# Side-chain swaps in an antibody Fv against a zinc ribbon protein

The target is a zinc ribbon domain-containing protein from Streptomycetaceae.

Target sequence: MPVRYRAACPDCRASFELTPGALRLAIGASRRTTFYSFTCPECGAAVRKPAGERIVELLSGGGVSTLRLHPTTS

Starting Fv, numbered sequentially along each chain: VH: QVQLQQPGAELVKPGASVKLSCKASGYTFTDDNMHWVKQRPGRGLEWIGRIYPARDAVKYNEKFKSKATLTVDKPSSTAYMQLSSLTSEDSAVYYCARLREKPGTSSFYWGQGTTLTVSS VL: QAVVTQESALTTSPGETVTLTCRSSTGAITPRDEVNWVQEKPDHLFTGLIGGFMQRIPGVPARFSGSLIGDKAALTITGAQTEDEAIYFCALRIGNLMVFGGGTKLTVL

Backbone model:
């Protein structure tokens, strides 16, 4: 049974299911910089949403591609 | 492999309309947004808008909303931009560009551009 | 109106490391922002270098990298080569719009 994730697009307000291959998880240095992203299959909008611990566990456990972001330098 | 073919030049008169083409190959046309960009010397690049071919869904830069109309022909894998009520300010190079933001396969391929000259 | 600002020109030498920056008028650029970098060579030859998530696009030489420095996005060329002489644009997604910077002309002497 393939894993599916329910998502909604803030731009066109459509709801849909996404496979793990349609999602990206980016883990930053903090909770504030950790997010997931997808392209809305209905309108093409690039969507990025914050990812808390529960969402990170859900997505990484389902095989969503995970990226570690480079630390910010100043 | 990915190619975006645009005519090299178009010469048109003020007040007319023109429909610029962008023929895509080397990928599944409906998978990714097609973007359109205007370039004038000394004015950098301006994003005009993008179209999502799977749904014909468009998003425009407000500045170009009354100037440009984006469409696609899915059978020929061709994107179009129509520019209306042409003036000398519309003389520029216009690019189509395919932006794919998927893990492991990100890409940003550009056409060679069409030089539009609006001449009175 | 969002404005994206880049250095107008930079000069480097072969083998040197050079960093180009990209600043947004709307605030600090964060890891959640989409920043793309493209290279323009004569005659209107545009090549994508860095895609979303600051990842190098496949086929782009390893000397190109994207990062954040303070409030800005950055493109670093580690060990510049003469063929890197070009104009470099950043493109930033702000809301539902894409905004290009003014471009940086890089000269390699």

All structures here are modeled, and every effect on binding is a prediction drawn from them, not a measurement.

## Heavy-chain K102->P / light-chain F53->K

Heavy-chain K102, in CDR-H3, only grazes target R24. Light-chain F53, in CDR-L2, rests against target R24, F35, S37 and L67.

The K102->P/F53->K candidate is evaluated; predicted verdict: strongly detrimental. No reliable binding arrangement emerges. Lysine may suit the partly hydrophobic patch poorly, or proline may distort the loop, but the effects cannot be separated. The starting design remains the running best.

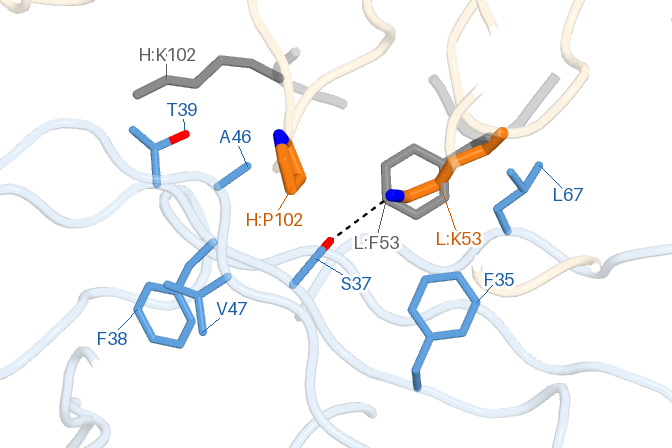
Light-chain F53->K and heavy-chain K102->P near target F35, S37 and L67, with old side chains gray, new ones orange and target residues blue. Each close-up shows one of several predicted models, with close polar atoms joined by dashes; only those that persist from model to model count as bonds in the text.

## Heavy-chain Y52->S / light-chain F53->Y

Heavy-chain Y52, in CDR-H2, lies along target P41 through G44 and hydrogen-bonds to the P41 backbone. It loses its ring, while light-chain F53, beside target F35 and L67, gains a hydroxyl.

Once Y52->S/F53->Y is introduced, the predicted interaction weakens sharply. The model cannot place the binder with confidence. Serine probably leaves the target loop uncovered, though the added hydroxyl may also contribute.

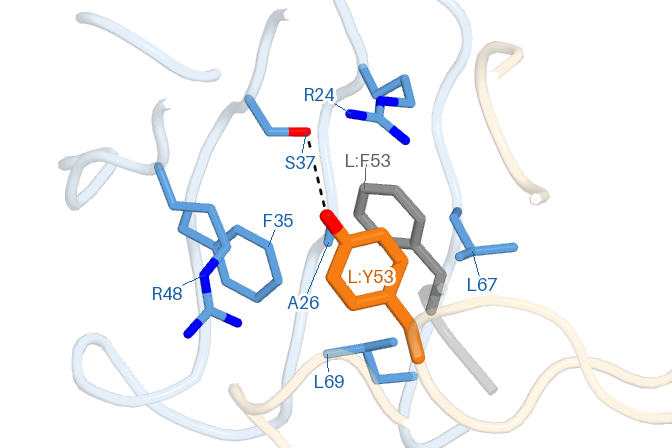
Light-chain F53->Y among target R24, F35, S37, R48 and L67.

## Heavy-chain Y52->I

This candidate changes only the tyrosine covering target P41 through G44, substituting a branched aliphatic side chain.

Y52->I on the target: probable large impairment. There is no dependable complex to inspect. Hydrophobicity alone seems insufficient, perhaps because isoleucine cannot reproduce the flat face of a ring.

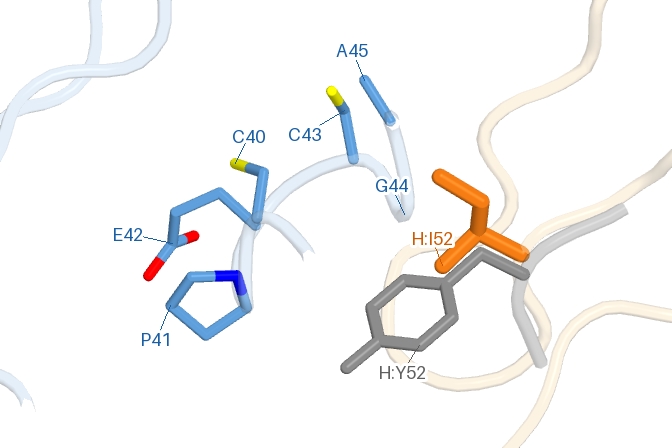
Heavy-chain Y52->I laid onto the earlier design's pose, beside target C40 through A45.

## Heavy-chain E101->N/P103->D

Both swaps fall in CDR-H3, where E101 has no consistent partner and P103 leans on target R24.

The E101->N/P103->D candidate is evaluated; predicted verdict: inconsequential. Heavy-chain D103 keeps the R24 contact and adds a salt bridge, the N101 backbone hydrogen-bonds to target T39, and light-chain R93 no longer sits near the like charge of target R48. The cost of desolvating aspartate or losing proline's rigidity may offset these gains. Neither swap is kept.

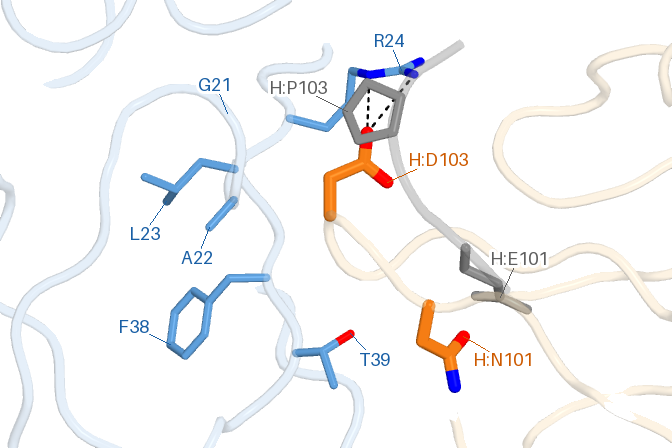
Heavy-chain E101->N/P103->D near target R24 and T39, with the old binder laid onto the new pose.

## Light-chain P31->Q

P31, in CDR-L1, touches target T33 and L69. Glutamine is longer and polar, with a freer backbone.

Once P31->Q is introduced, the predicted interaction strengthens, and this candidate becomes the running best. Q31 retains the T33 contact and the binder shifts. Heavy-chain K59 now forms a salt bridge with target D11, heavy-chain E101 meets target R24, and heavy-chain Y52 reaches target T39 while giving up its P41 hydrogen bond and E42 contact. Light-chain R32 leaves target F35. The benefit probably comes from this overall reseating.

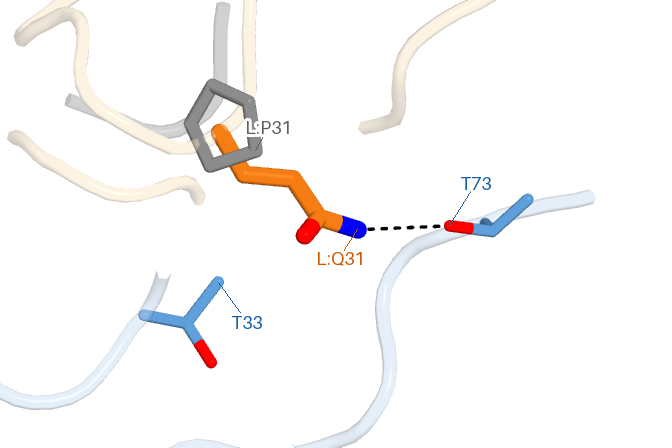
Light-chain P31->Q near target T33 and T73, with the old binder laid onto the new pose.

## Heavy-chain Y52->F/R55->K

Y52 now covers target T39, P41, C43 and G44. Its CDR-H2 neighbor R55 forms a salt bridge with target E42 and hydrogen-bonds to the P41 backbone.

Y52->F/R55->K on the target: probable improvement. F52 holds the same contacts and adds target E42, while K55 preserves the salt bridge without the hydrogen bond. The ring and the positive charge appear to be what matters, though neither swap can be credited alone. Both carry forward.

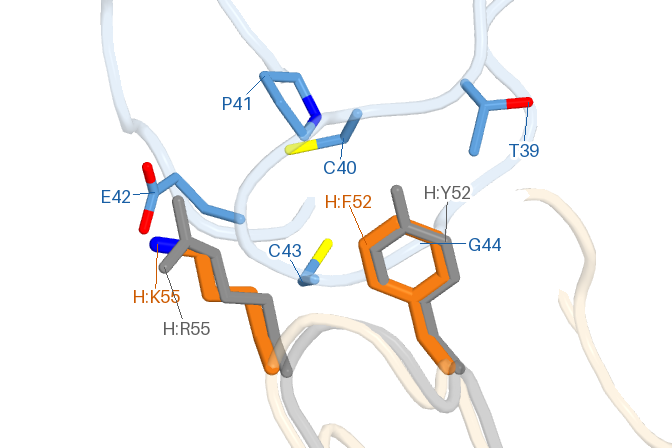
Heavy-chain Y52->F/R55->K against target T39 through G44.

## Heavy-chain P103->L / light-chain F53->S

In the running best, heavy-chain P103 sits against target R24 and S65, and light-chain F53 against target F35 and R48.

The P103->L/F53->S candidate is evaluated; predicted verdict: strongly detrimental. Both new residues only skim the target, and heavy-chain F52 loses target T39. Serine is probably too small to replace the ring, and leucine may fit poorly where compact proline sits.

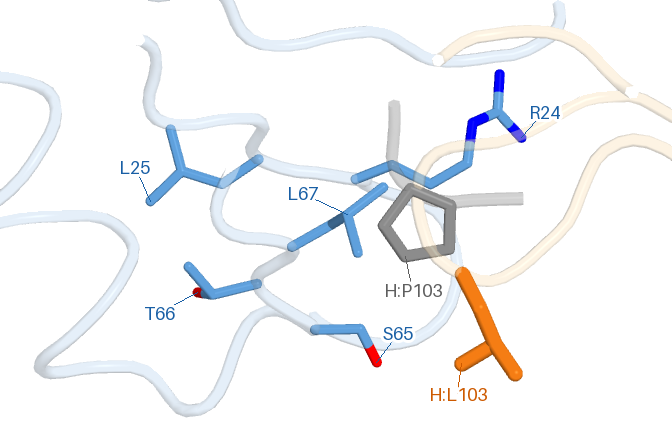
Heavy-chain P103->L near target R24, S65 and T66.

## Heavy-chain P103->Y / light-chain R93->L

The proline against target R24 and S65 becomes aromatic. Light-chain R93, a CDR-L3 residue that just brushes target A46, loses its charge.

Once P103->Y/R93->L is introduced, the modeled interaction weakens greatly. Y103 keeps only S65, and L93 makes little contact. Light-chain N96 gains target A45 and A46, but heavy-chain F52 leaves target T39, and light-chain F53 trades target R48 for L67. Either swap could be unsettling the fit.

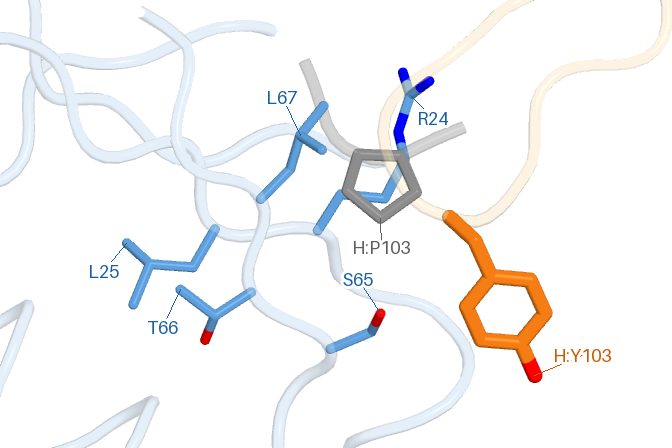
Heavy-chain P103->Y beside target R24, S65 and L67.

## Heavy-chain K55->R / light-chain E34->W

Both old residues form salt bridges: heavy-chain K55 with target E42, and light-chain E34, in CDR-L1, with target R48.

K55->R/E34->W on the target: probable severe impairment. The model finds no convincing placement. Arginine at heavy-chain 55 already pairs with E42 in earlier designs, so suspicion falls on the bulky, uncharged tryptophan, although this candidate does not isolate it.

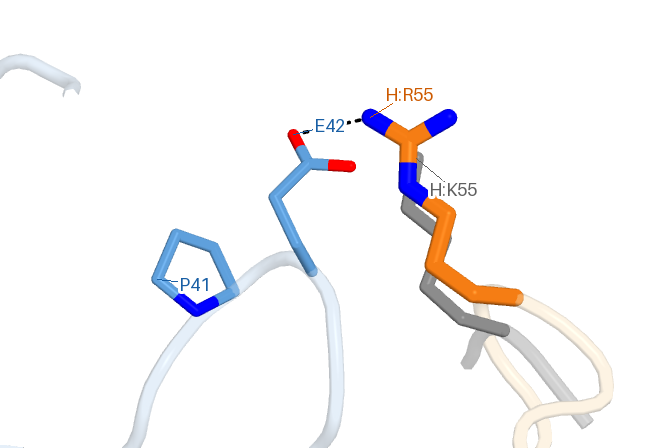
Heavy-chain K55->R beside target P41 and E42.

## Heavy-chain P103->Y/G104->N

P103 contacts target R24 and S65, while the adjacent G104 lies at the fringe of target A26, L67 and L69.

The P103->Y/G104->N candidate is evaluated; predicted verdict: strongly detrimental. N104 hydrogen-bonds to the target T66 backbone and meets L67, but Y103 hardly engages. Elsewhere, the losses include heavy-chain F52 against target T39 and the salt bridge from heavy-chain K59 to target D11. New local contacts apparently cannot repay the wider disturbance.

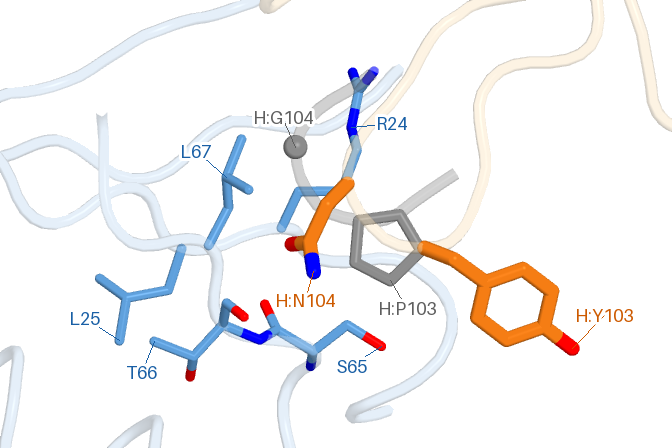
Heavy-chain P103->Y/G104->N near target R24, S65, T66 and L67, with the old binder laid onto the new pose.

## Heavy-chain P103->Y

Tyrosine replaces the proline against target R24 and S65, this time with no accompanying swap.

Once P103->Y is introduced, the predicted interaction weakens sharply. Y103 makes only glancing contact, and the heavy chain again loses its links from F52 to target T39 and from K59 to target D11. This swap is enough to do the damage, probably because a large ring cannot settle into the proline's space.

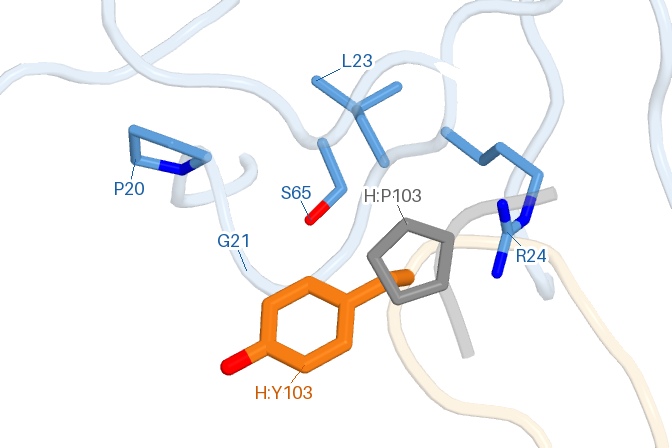
Heavy-chain P103->Y near target L23, R24 and S65, with the old binder laid onto the new pose.

## Heavy-chain K102->W/G104->V

These residues flank the CDR-H3 proline. K102 lightly brushes target R24, and G104 does the same at target A26, L67 and L69.

K102->W/G104->V on the target: probable wash. W102 lies against target A22 and R24, while V104 finds no lasting partner. The salt bridge to target D11 disappears, and light-chain R32 approaches the like-charged target R48, which may cancel the added packing. The running best is unchanged.

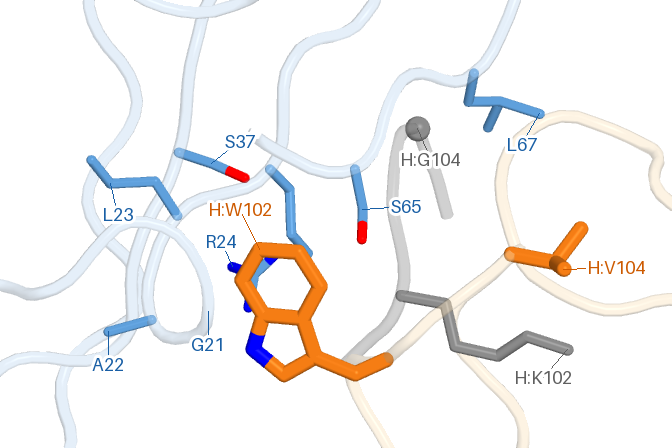
Heavy-chain K102->W/G104->V near target A22, R24, S65 and L67.

## Light-chain E34->F

This swap replaces the carboxylate paired with target R48 by a neutral ring.

The E34->F candidate is evaluated; predicted verdict: detrimental. F34 touches target A46 and R48 but cannot form the salt bridge. Heavy-chain F52 loses target T39, light-chain Q55 loses target L67, and light-chain N96 loses its hydrogen bond to target D11. Aromatic packing seems a poor substitute for charge pairing here, consistent with the tryptophan candidate.

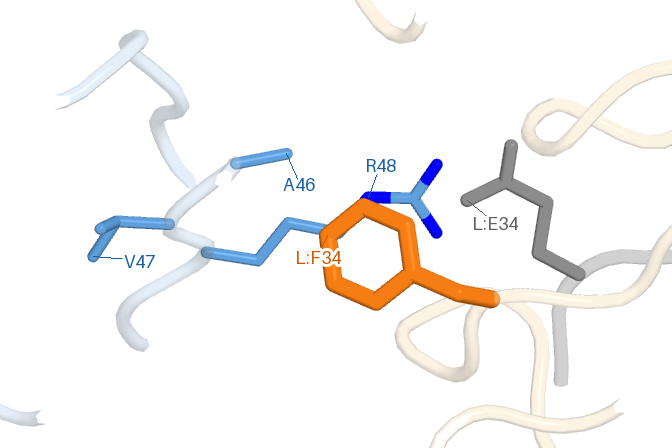
Light-chain E34->F beside target A46, V47 and R48.

## Light-chain R93->E

R93 makes only marginal contact with target A46. Glutamate reverses its charge.

Once R93->E is introduced, the computed interaction weakens greatly. E93 is just as marginal, while heavy-chain F52 leaves target T39 and light-chain F53 gains target L67. These small changes do not explain so large an effect. The arginine may help support the binder's own loops.

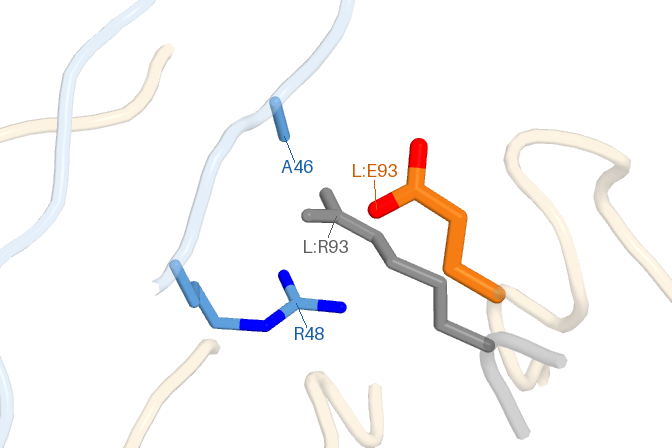
Light-chain R93->E near target A46 and R48.

## Light-chain R32->E/N96->Q

Light-chain R32, in CDR-L1, grazes the target's own R32. Light-chain N96, in CDR-L3, hydrogen-bonds to target D11.

R32->E/N96->Q on the target: probable improvement. The E32 backbone hydrogen-bonds to target R48, while Q96 rests on target A45 and hydrogen-bonds to the A46 backbone. An acidic residue may suit the nearby target arginines, and the longer amide may reach the strand more easily. Their shares are unresolved, and both enter the running best.

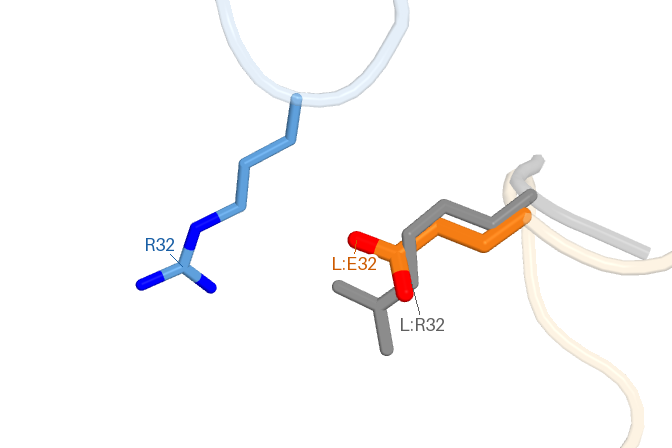
Light-chain R32->E beside target R32.

## Heavy-chain K59->R / light-chain F53->L

Heavy-chain K59, in CDR-H2, pairs with target D11, and light-chain F53 lies against target F35 and R48. The swaps preserve charge and hydrophobicity, respectively.

The K59->R/F53->L candidate is evaluated; predicted verdict: strongly detrimental. R59 keeps the salt bridge, and L53 touches target R24, F35 and L67 but not R48. Heavy-chain F52, E101 and P103 lose target T39, R24 and T66, respectively. The missing ring may alter how the binder sits, though the bulkier arginine could also contribute.

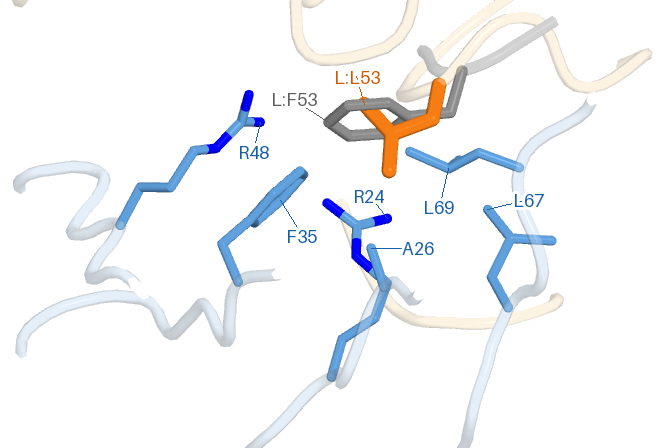
Light-chain F53->L among target R24, F35, R48 and L67, with the old binder laid onto the new pose.

## Heavy-chain N33->Q/A57->W

N33, in CDR-H1, hydrogen-bonds to the target G44 backbone. A57, in CDR-H2, touches target C43. Both side chains grow.

Once N33->Q/A57->W is introduced, the predicted interaction weakens sharply, and no trustworthy complex results. Tryptophan may crowd the target loop, or glutamine may overshoot the hydrogen bond. Neither is kept.

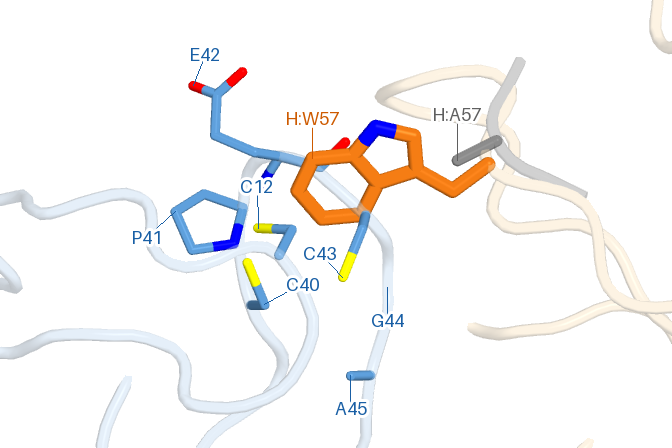
Heavy-chain A57->W laid onto the earlier design's pose, near target C12, C40, C43 and G44.

## The design with heavy-chain Y52->F/R55->K and light-chain P31->Q/R32->E/N96->Q

The overall best design: VH: QVQLQQPGAELVKPGASVKLSCKASGYTFTDDNMHWVKQRPGRGLEWIGRIFPAKDAVKYNEKFKSKATLTVDKPSSTAYMQLSSLTSEDSAVYYCARLREKPGTSSFYWGQGTTLTVSS VL: QAVVTQESALTTSPGETVTLTCRSSTGAITQEDEVNWVQEKPDHLFTGLIGGFMQRIPGVPARFSGSLIGDKAALTITGAQTEDEAIYFCALRIGQLMVFGGGTKLTVL

It is predicted to bind far better than the starting Fv, with moderate confidence in the modeled interface.

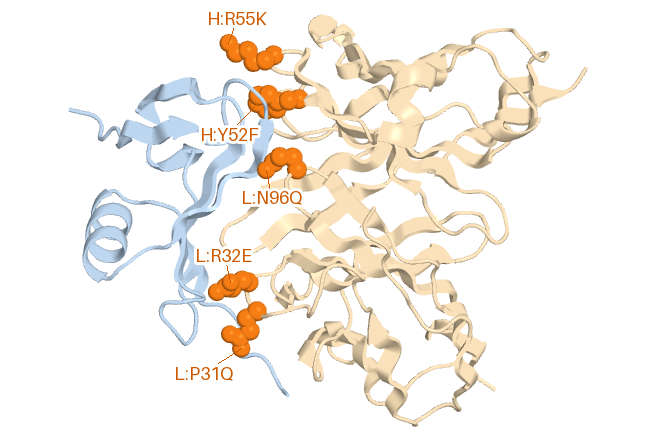
The whole final complex, with the target pale blue, the binder pale orange and side chains that differ from the start as orange spheres.

## What this target wants from a binder

The predictions favor a close fit around target T39 through G44. Heavy-chain 52 appears to need an aromatic ring, with the hydroxyl dispensable. Once F52 is in place, its contact with target T39 vanishes in every losing candidate that can still be positioned. Nearby, heavy-chain N33 and R50 bond to the target backbone and small A57 sits against target C43. Lysines at heavy-chain 55 and 59 pair with target E42 and D11.

At target R24 and S65, the models favor a compact residue at heavy-chain 103. Proline serves, and aspartate is tolerated alongside E101->N in the starting design. The flanking positions accept more bulk without net gain.

On the light chain, the favored set is Q31 by target T33, acidic residues at 32 and 34 near the target's arginines, F53 against target F35 and R48, and Q96 along target A45 and A46. The evidence for E32, F53 and Q96 comes only from paired swaps, and the E34 salt bridge is not among the final model's contacts.

The predictions argue against removing the ring at heavy-chain 52, placing tyrosine at heavy-chain 103, making light-chain 34 aromatic, or reversing the charge of light-chain R93. Paired swaps also caution against replacing light-chain F53 or enlarging heavy-chain 33 and 57 together. A new local contact is not expected to help when it displaces established ones elsewhere.